# Designing an antibody against a Rhizobiaceae crystallin domain

The surface this antibody covers combines strands, loops and helical segments, with charged side chains among aromatic ones. It belongs to a beta/gamma crystallin 'Greek key' domain-containing protein from Rhizobiaceae. All structures and binding effects here are computed, not measured.

Target sequence: MKKTALLLSFALIASPAMAISRYNSQSMTCQSARAAIHNEGAVIFRYPSKRVPGMALYDRYVRNSRFCDGNKYAEWTRIPTKDNPSCRVLNCQNIDNLDGMILVPDNSL

Starting antibody Fv: VH: QVQLVQSGAEVKKPGASVKVSCKAFGYTFTRGEIHWVRQAPGQGLEWVGWIDLKDPDTNYAQKFQGRVTMTRDTSISTAYMELSRLRSDDTAVYYCARQRGIGNYLDIWGQGTMVTVSS VL: DIQMTQSPSSVSASVGDRVTIACRASESIDFNLNWYQQRPGKAPQLLIYAIDNLQSGVPSRFSGSGSGTDFTLTINSLQPEDFATYYCQQNFDSTGTFGGGTKLEIK

Numbering is sequential along each chain. Initially, heavy-chain R31, E33, D57 and R100 form salt bridges with target E75, R78, K50 and D99, respectively. Heavy-chain W50 rests against target R78 and S86, while CDR-H3 runs alongside target W76.

## Light-chain N53K

Can light-chain N53K, which adds a positive charge to CDR-L2, affect binding?

It is predicted to boost binding and is carried forward. Neither side chain touches the target consistently. Light-chain F92 gains a backbone hydrogen bond to target R34, but direct contacts at the replaced position do not explain the result.

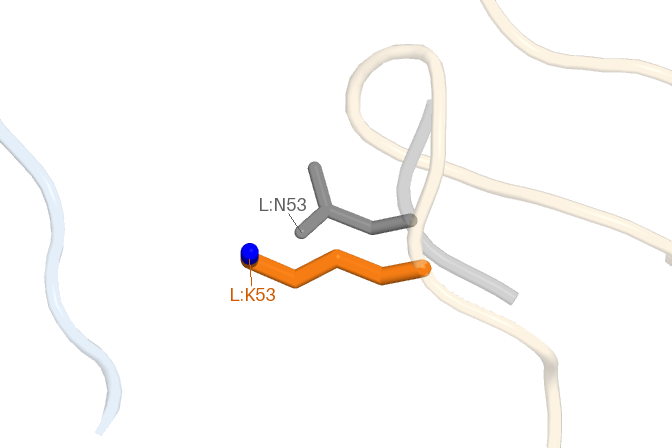
Light-chain N53K, old side chain gray and new orange, has no target residue (otherwise blue) near enough to draw. Throughout, dashed lines are the polar contacts of just the one model drawn; only those that persist from model to model count as bonds in the text.

## Heavy-chain I102S and light-chain N32E

What happens when heavy-chain I102S accompanies light-chain N32E?

The pair is expected to enhance affinity, and both replacements stay. Serine gives up isoleucine's packing against target Y73, M101 and P105 but keeps the backbone hydrogen bond to target N107. Where asparagine only grazed target W76, glutamate lies against target R34 and forms a salt bridge. Light-chain D30 also pairs with that arginine, and heavy-chain T28 gains hydrogen bonds to target D99. Charge pairing plausibly helps, though neither replacement is tested alone.

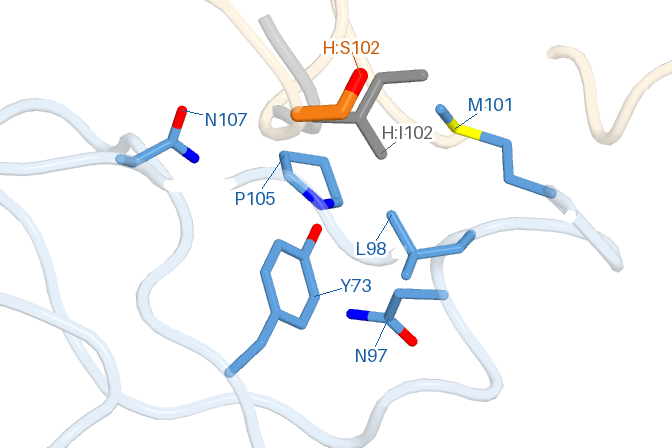
Heavy-chain I102S near target Y73, M101, P105 and N107.

## Light-chain D30E

Does the longer acid of light-chain D30E matter?

Predicted affinity stays about the same, so the replacement is not adopted. This CDR-L1 residue keeps its salt bridge to target R34 and adds packing there. Light-chain S94 trades a hydrogen bond to target N84 for contact with target P85.

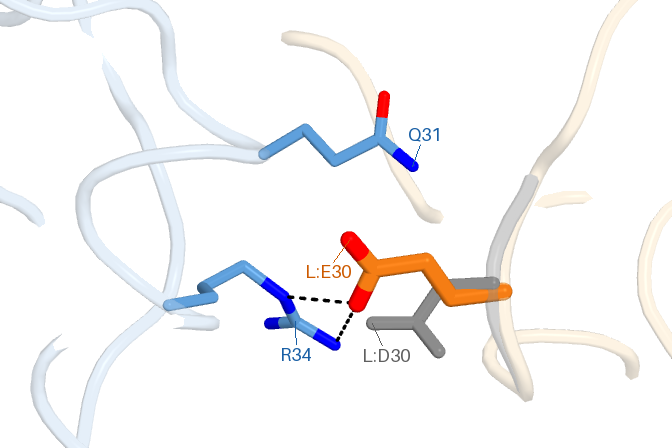
Light-chain D30E beside target Q31 and R34.

## Heavy-chain G101F and N104S, light-chain F92Y

How do heavy-chain G101F and N104S fare with light-chain F92Y?

This variant is predicted to diminish binding sharply. Phenylalanine contacts target E75, L98, D99 and M101, but glycine's backbone hydrogen bond to target W76 disappears. Serine keeps asparagine's contacts with target R88 but loses W76, and tyrosine shifts from target R34 to C30 and Q31. Lost backbone pairing may outweigh the added packing, although the three effects cannot be separated.

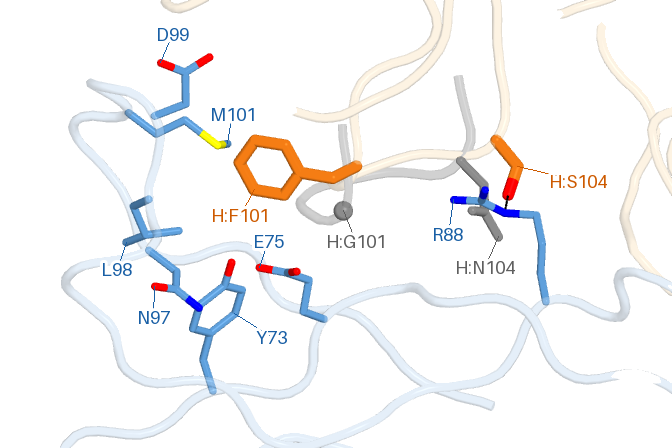
Heavy-chain G101F and N104S among target E75, R88, L98, D99 and M101.

## Heavy-chain G103R

What does heavy-chain G103R do within CDR-H3?

It is expected to reduce affinity greatly. Glycine only brushes target W76 and R88, and the arginine variant has no reliable modelled placement. The loop may need a small or flexible residue here.

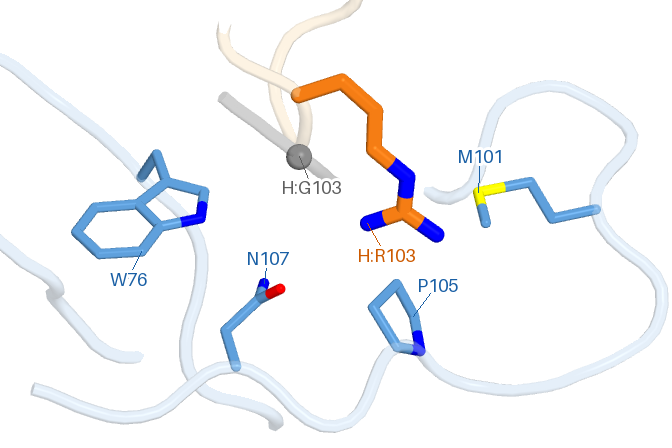
Heavy-chain G103R near target W76, M101, P105 and N107.

## Light-chain E32Y

How does a ring compare with an acid in light-chain E32Y?

The ring is predicted to diminish binding. Tyrosine leans against target R88, abandoning glutamate's packing and salt bridge with target R34, while heavy-chain T28 loses its bonds to target D99. This single replacement suggests that charge pairing suits the position better than aromatic bulk.

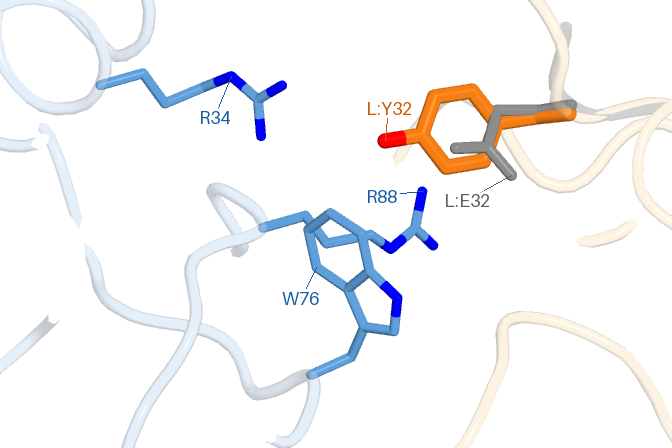
Light-chain E32Y with target R34, W76 and R88, the old binder overlaid on the new pose.

## Heavy-chain G101F and G103T

What follows from replacing two loop glycines through heavy-chain G101F and G103T?

The combination is expected to reduce affinity severely. Phenylalanine meets target E75 and L98, again without the backbone bond to target W76. Threonine, like glycine, hardly engages the target, and heavy-chain R100 loses its salt bridge to target D99. Both G101F variants are consistent with a loop shape that depends on glycine, though neither isolates it.

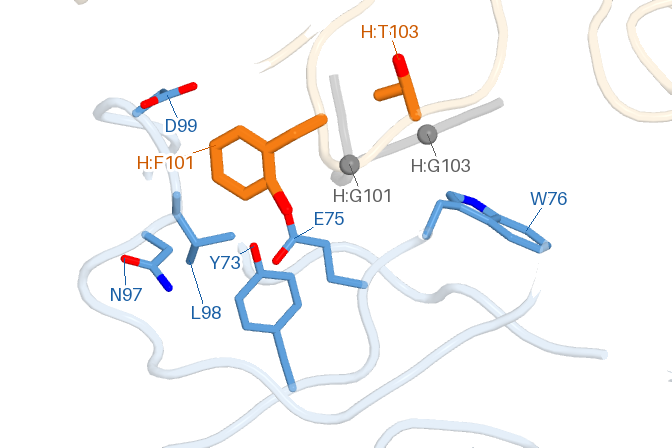
Heavy-chain G101F and G103T near target E75, W76, L98 and D99.

## Light-chain D30S

What is the effect of removing a charge with light-chain D30S?

Binding is predicted to be essentially unchanged, and aspartate stays. Serine substitutes a hydrogen bond for the salt bridge to target R34. That may suffice because light-chain E32 still pairs with the arginine, despite losing its packing there.

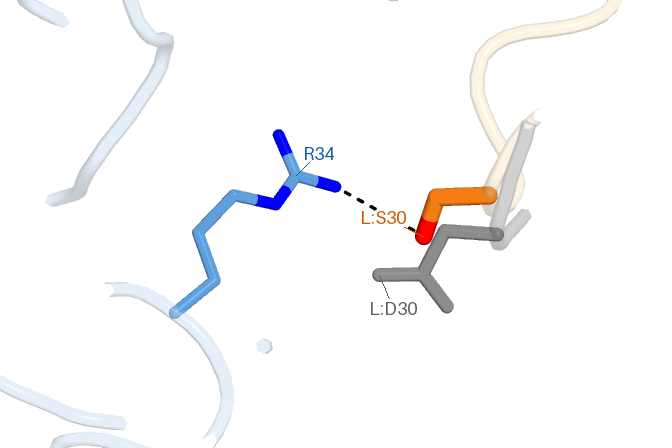
Light-chain D30S beside target R34.

## Heavy-chain H35G

How does the design respond to heavy-chain H35G in CDR-H1?

The replacement is predicted to diminish binding greatly. Histidine scarcely reaches target R78, yet without it the antibody cannot be placed with confidence. Direct contacts do not explain this; histidine may support the surrounding loops.

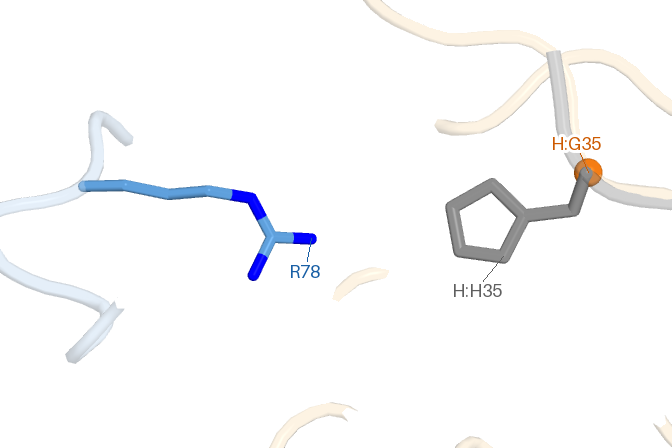
Heavy-chain H35G near target R78, the variant overlaid on the earlier design's pose.

## Heavy-chain D57P

What does heavy-chain D57P bring to CDR-H2?

Proline is expected to reduce affinity steeply. The salt bridge to target K50 vanishes, as do the bonds between heavy-chain T28 and target D99. New hydrogen bonds from heavy-chain D55 to the target backbone apparently cannot compensate. Lost charge, proline's rigidity or both could be responsible.

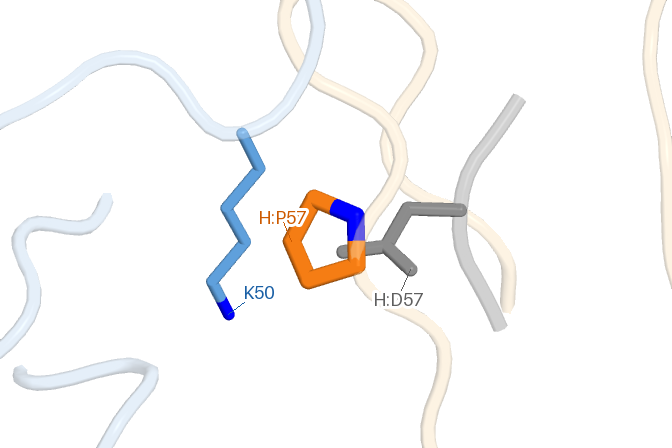
Heavy-chain D57P beside target K50.

## Heavy-chain S102L

What happens when heavy-chain S102L makes this position hydrophobic again?

The variant is predicted to diminish binding. Leucine keeps the backbone bond to target N107 and adds packing against target L98, M101 and P105. However, heavy-chain T28 and light-chain S94 each lose a hydrogen bond, suggesting that bulk here disturbs the fit elsewhere.

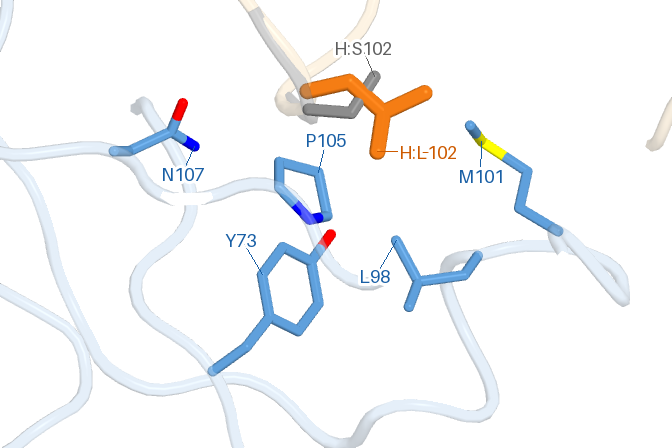
Heavy-chain S102L among target L98, M101, P105 and N107.

## Heavy-chain N104S, light-chain D30E and G-for-D replacement D93G

How does heavy-chain N104S combine with light-chain D30E and D93G?

Together they are expected to enhance affinity, giving the best design so far. Serine remains against target W76 but gives up asparagine's contacts with target R88. Glutamate adds packing to the salt bridge with target R34, and glycine, like the aspartate before it, makes only glancing contact. Since D30E alone changes little, the gain presumably involves the other replacements, but the contacts leave its cause unclear.

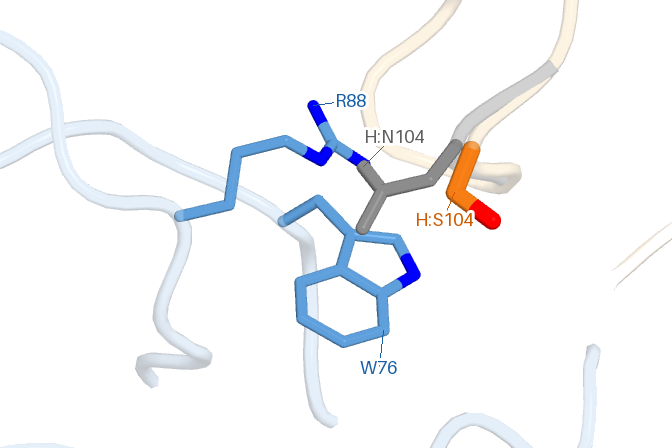
Heavy-chain N104S beside target W76 and R88.

## Heavy-chain E33D, light-chain E30K and S94H

What comes of adding heavy-chain E33D with light-chain E30K and S94H?

They are predicted to diminish binding drastically, leaving no dependable pose. The shorter aspartate may lose glutamate's salt bridge to target R78, lysine may repel target R34, and histidine may crowd target P85, where serine sat. Any of these could contribute.

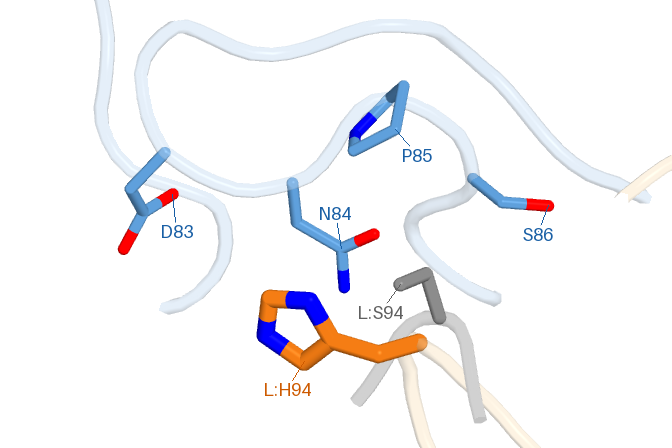
Light-chain S94H near target D83, N84, P85 and S86.

## Light-chain E30Q and G93S

Where do light-chain E30Q and G93S leave the design?

Compared with the best design so far, they are expected to reduce affinity. Glutamine offers target R34 only a hydrogen bond in place of packing and a salt bridge. Serine just skims target N84, and neighbouring light-chain S94 loses its packing against target P85. Because D30S is tolerated in an earlier variant, lost charge may not be the whole explanation.

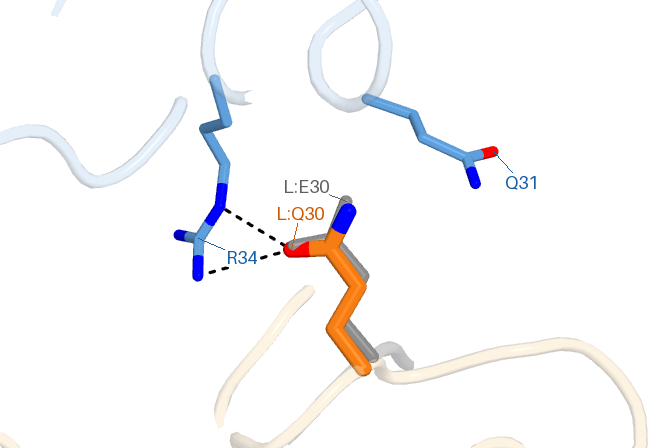
Light-chain E30Q beside target Q31 and R34.

## Heavy-chain T28K and W50Q, light-chain E32Y

What results from heavy-chain T28K and W50Q alongside light-chain E32Y?

This set is predicted to diminish binding strongly. Lysine loses threonine's hydrogen bonds to target D99, and glutamine loses tryptophan's packing against target R78 and S86. Tyrosine contacts target W76 and R88 but turns the salt bridge with target R34 into a hydrogen bond. Only E32Y has also been tried alone.

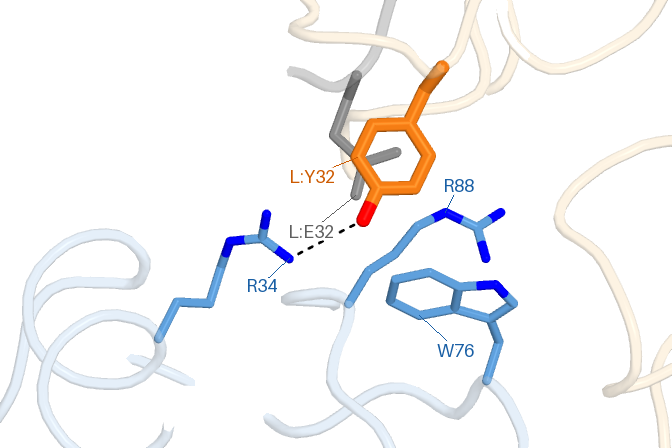
Light-chain E32Y among target R34, W76 and R88.

## Heavy-chain W50I and S102Q

How do heavy-chain W50I and S102Q perform together?

They are expected to reduce affinity by a wide margin. Isoleucine hardly reaches target R78, whereas tryptophan offers a broad ring, well suited to arginine. Glutamine keeps the backbone bond to target N107 and adds contact with target M101 and P105. Both the missing ring and the added bulk are plausible causes.

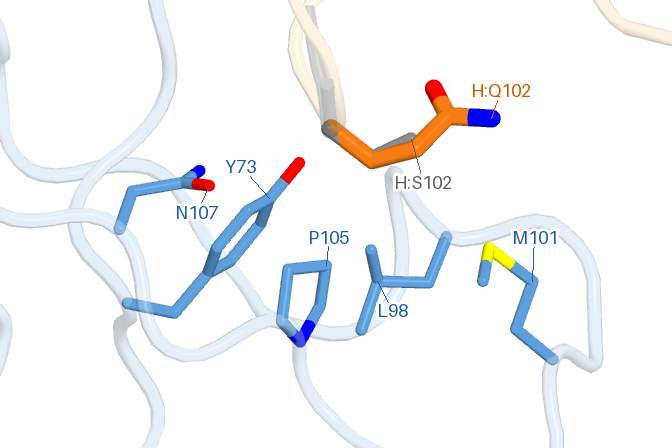
Heavy-chain S102Q near target M101, P105 and N107.

## Light-chain E32L and F92Y

What changes with light-chain E32L and F92Y?

The pair is predicted to diminish binding. Leucine settles against target W76, and the salt bridge to target R34 is gone. Tyrosine still touches that arginine but loses phenylalanine's contacts with target C30, Q31 and N84. The lost acid echoes E32Y, though either replacement may contribute.

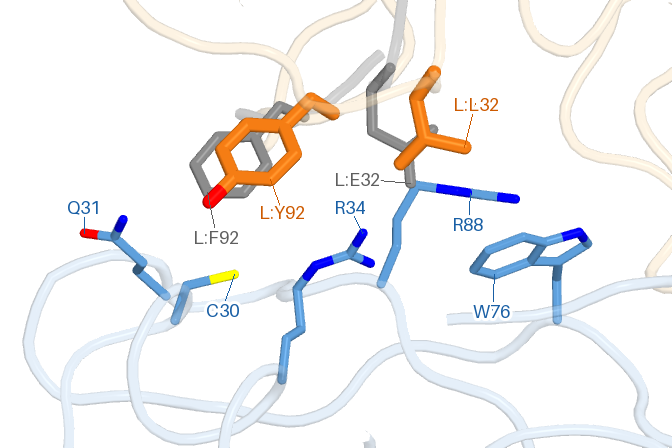
Light-chain F92Y and E32L among target C30, Q31, R34, W76 and R88.

## Heavy-chain R100K and light-chain S94R

What is the effect of heavy-chain R100K with light-chain S94R?

The variant is expected to reduce affinity sharply. Lysine preserves the salt bridge to target D99 but not the hydrogen bonds to the backbone of target N97 and L98. The light-chain arginine, like serine, contacts target P85. The heavy-chain position may need arginine's multiple hydrogen-bond donors, though this pair cannot establish that.

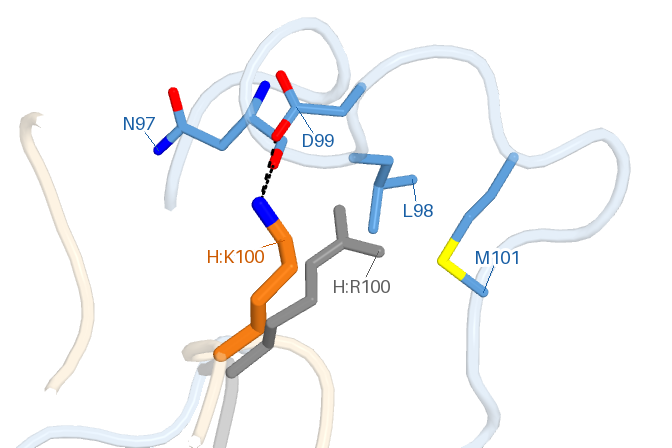
Heavy-chain R100K near target N97, L98, D99 and M101.

## What the predictions favor

The overall best design carries heavy-chain I102S and N104S with light-chain D30E, N32E, N53K and D93G. It is predicted to boost binding greatly over the start, and its interface is modelled with confidence.

Final sequence: VH: QVQLVQSGAEVKKPGASVKVSCKAFGYTFTRGEIHWVRQAPGQGLEWVGWIDLKDPDTNYAQKFQGRVTMTRDTSISTAYMELSRLRSDDTAVYYCARQRGSGSYLDIWGQGTMVTVSS VL: DIQMTQSPSSVSASVGDRVTIACRASESIEFELNWYQQRPGKAPQLLIYAIDKLQSGVPSRFSGSGSGTDFTLTINSLQPEDFATYYCQQNFGSTGTFGGGTKLEIK

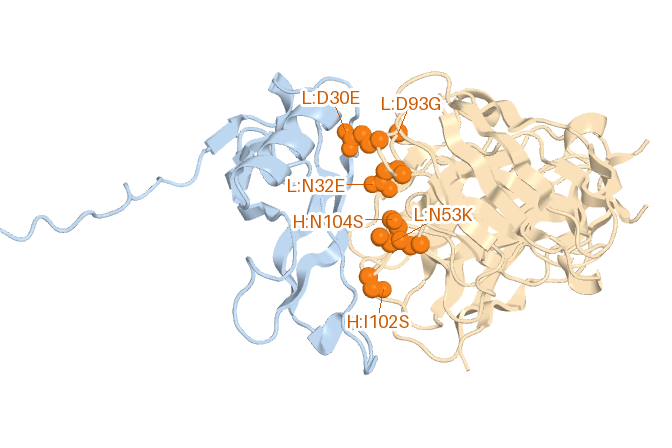
The final complex, target pale blue and binder pale orange, with replaced side chains as orange spheres.

The predictions favor acids facing the target's basic residues: light-chain E32 at target R34, heavy-chain D57 at target K50 and, less directly tested, heavy-chain E33 at target R78. Light-chain position 30 accepts either acid, or serine in the setting tried.

Combined replacements suggest keeping heavy-chain T28 and R100 around target D99, heavy-chain W50 against target R78, and light-chain F92 against the target helix bearing R34. CDR-H3 appears to suit small residues, with glycines at heavy-chain 101 and 103 and serines at 102 and 104, preserving backbone bonds to target W76 and N107.

The predictions discourage adding bulk to that loop, stripping the side chain from heavy-chain H35, and trading salt bridges or backbone hydrogen bonds for extra hydrophobic contact.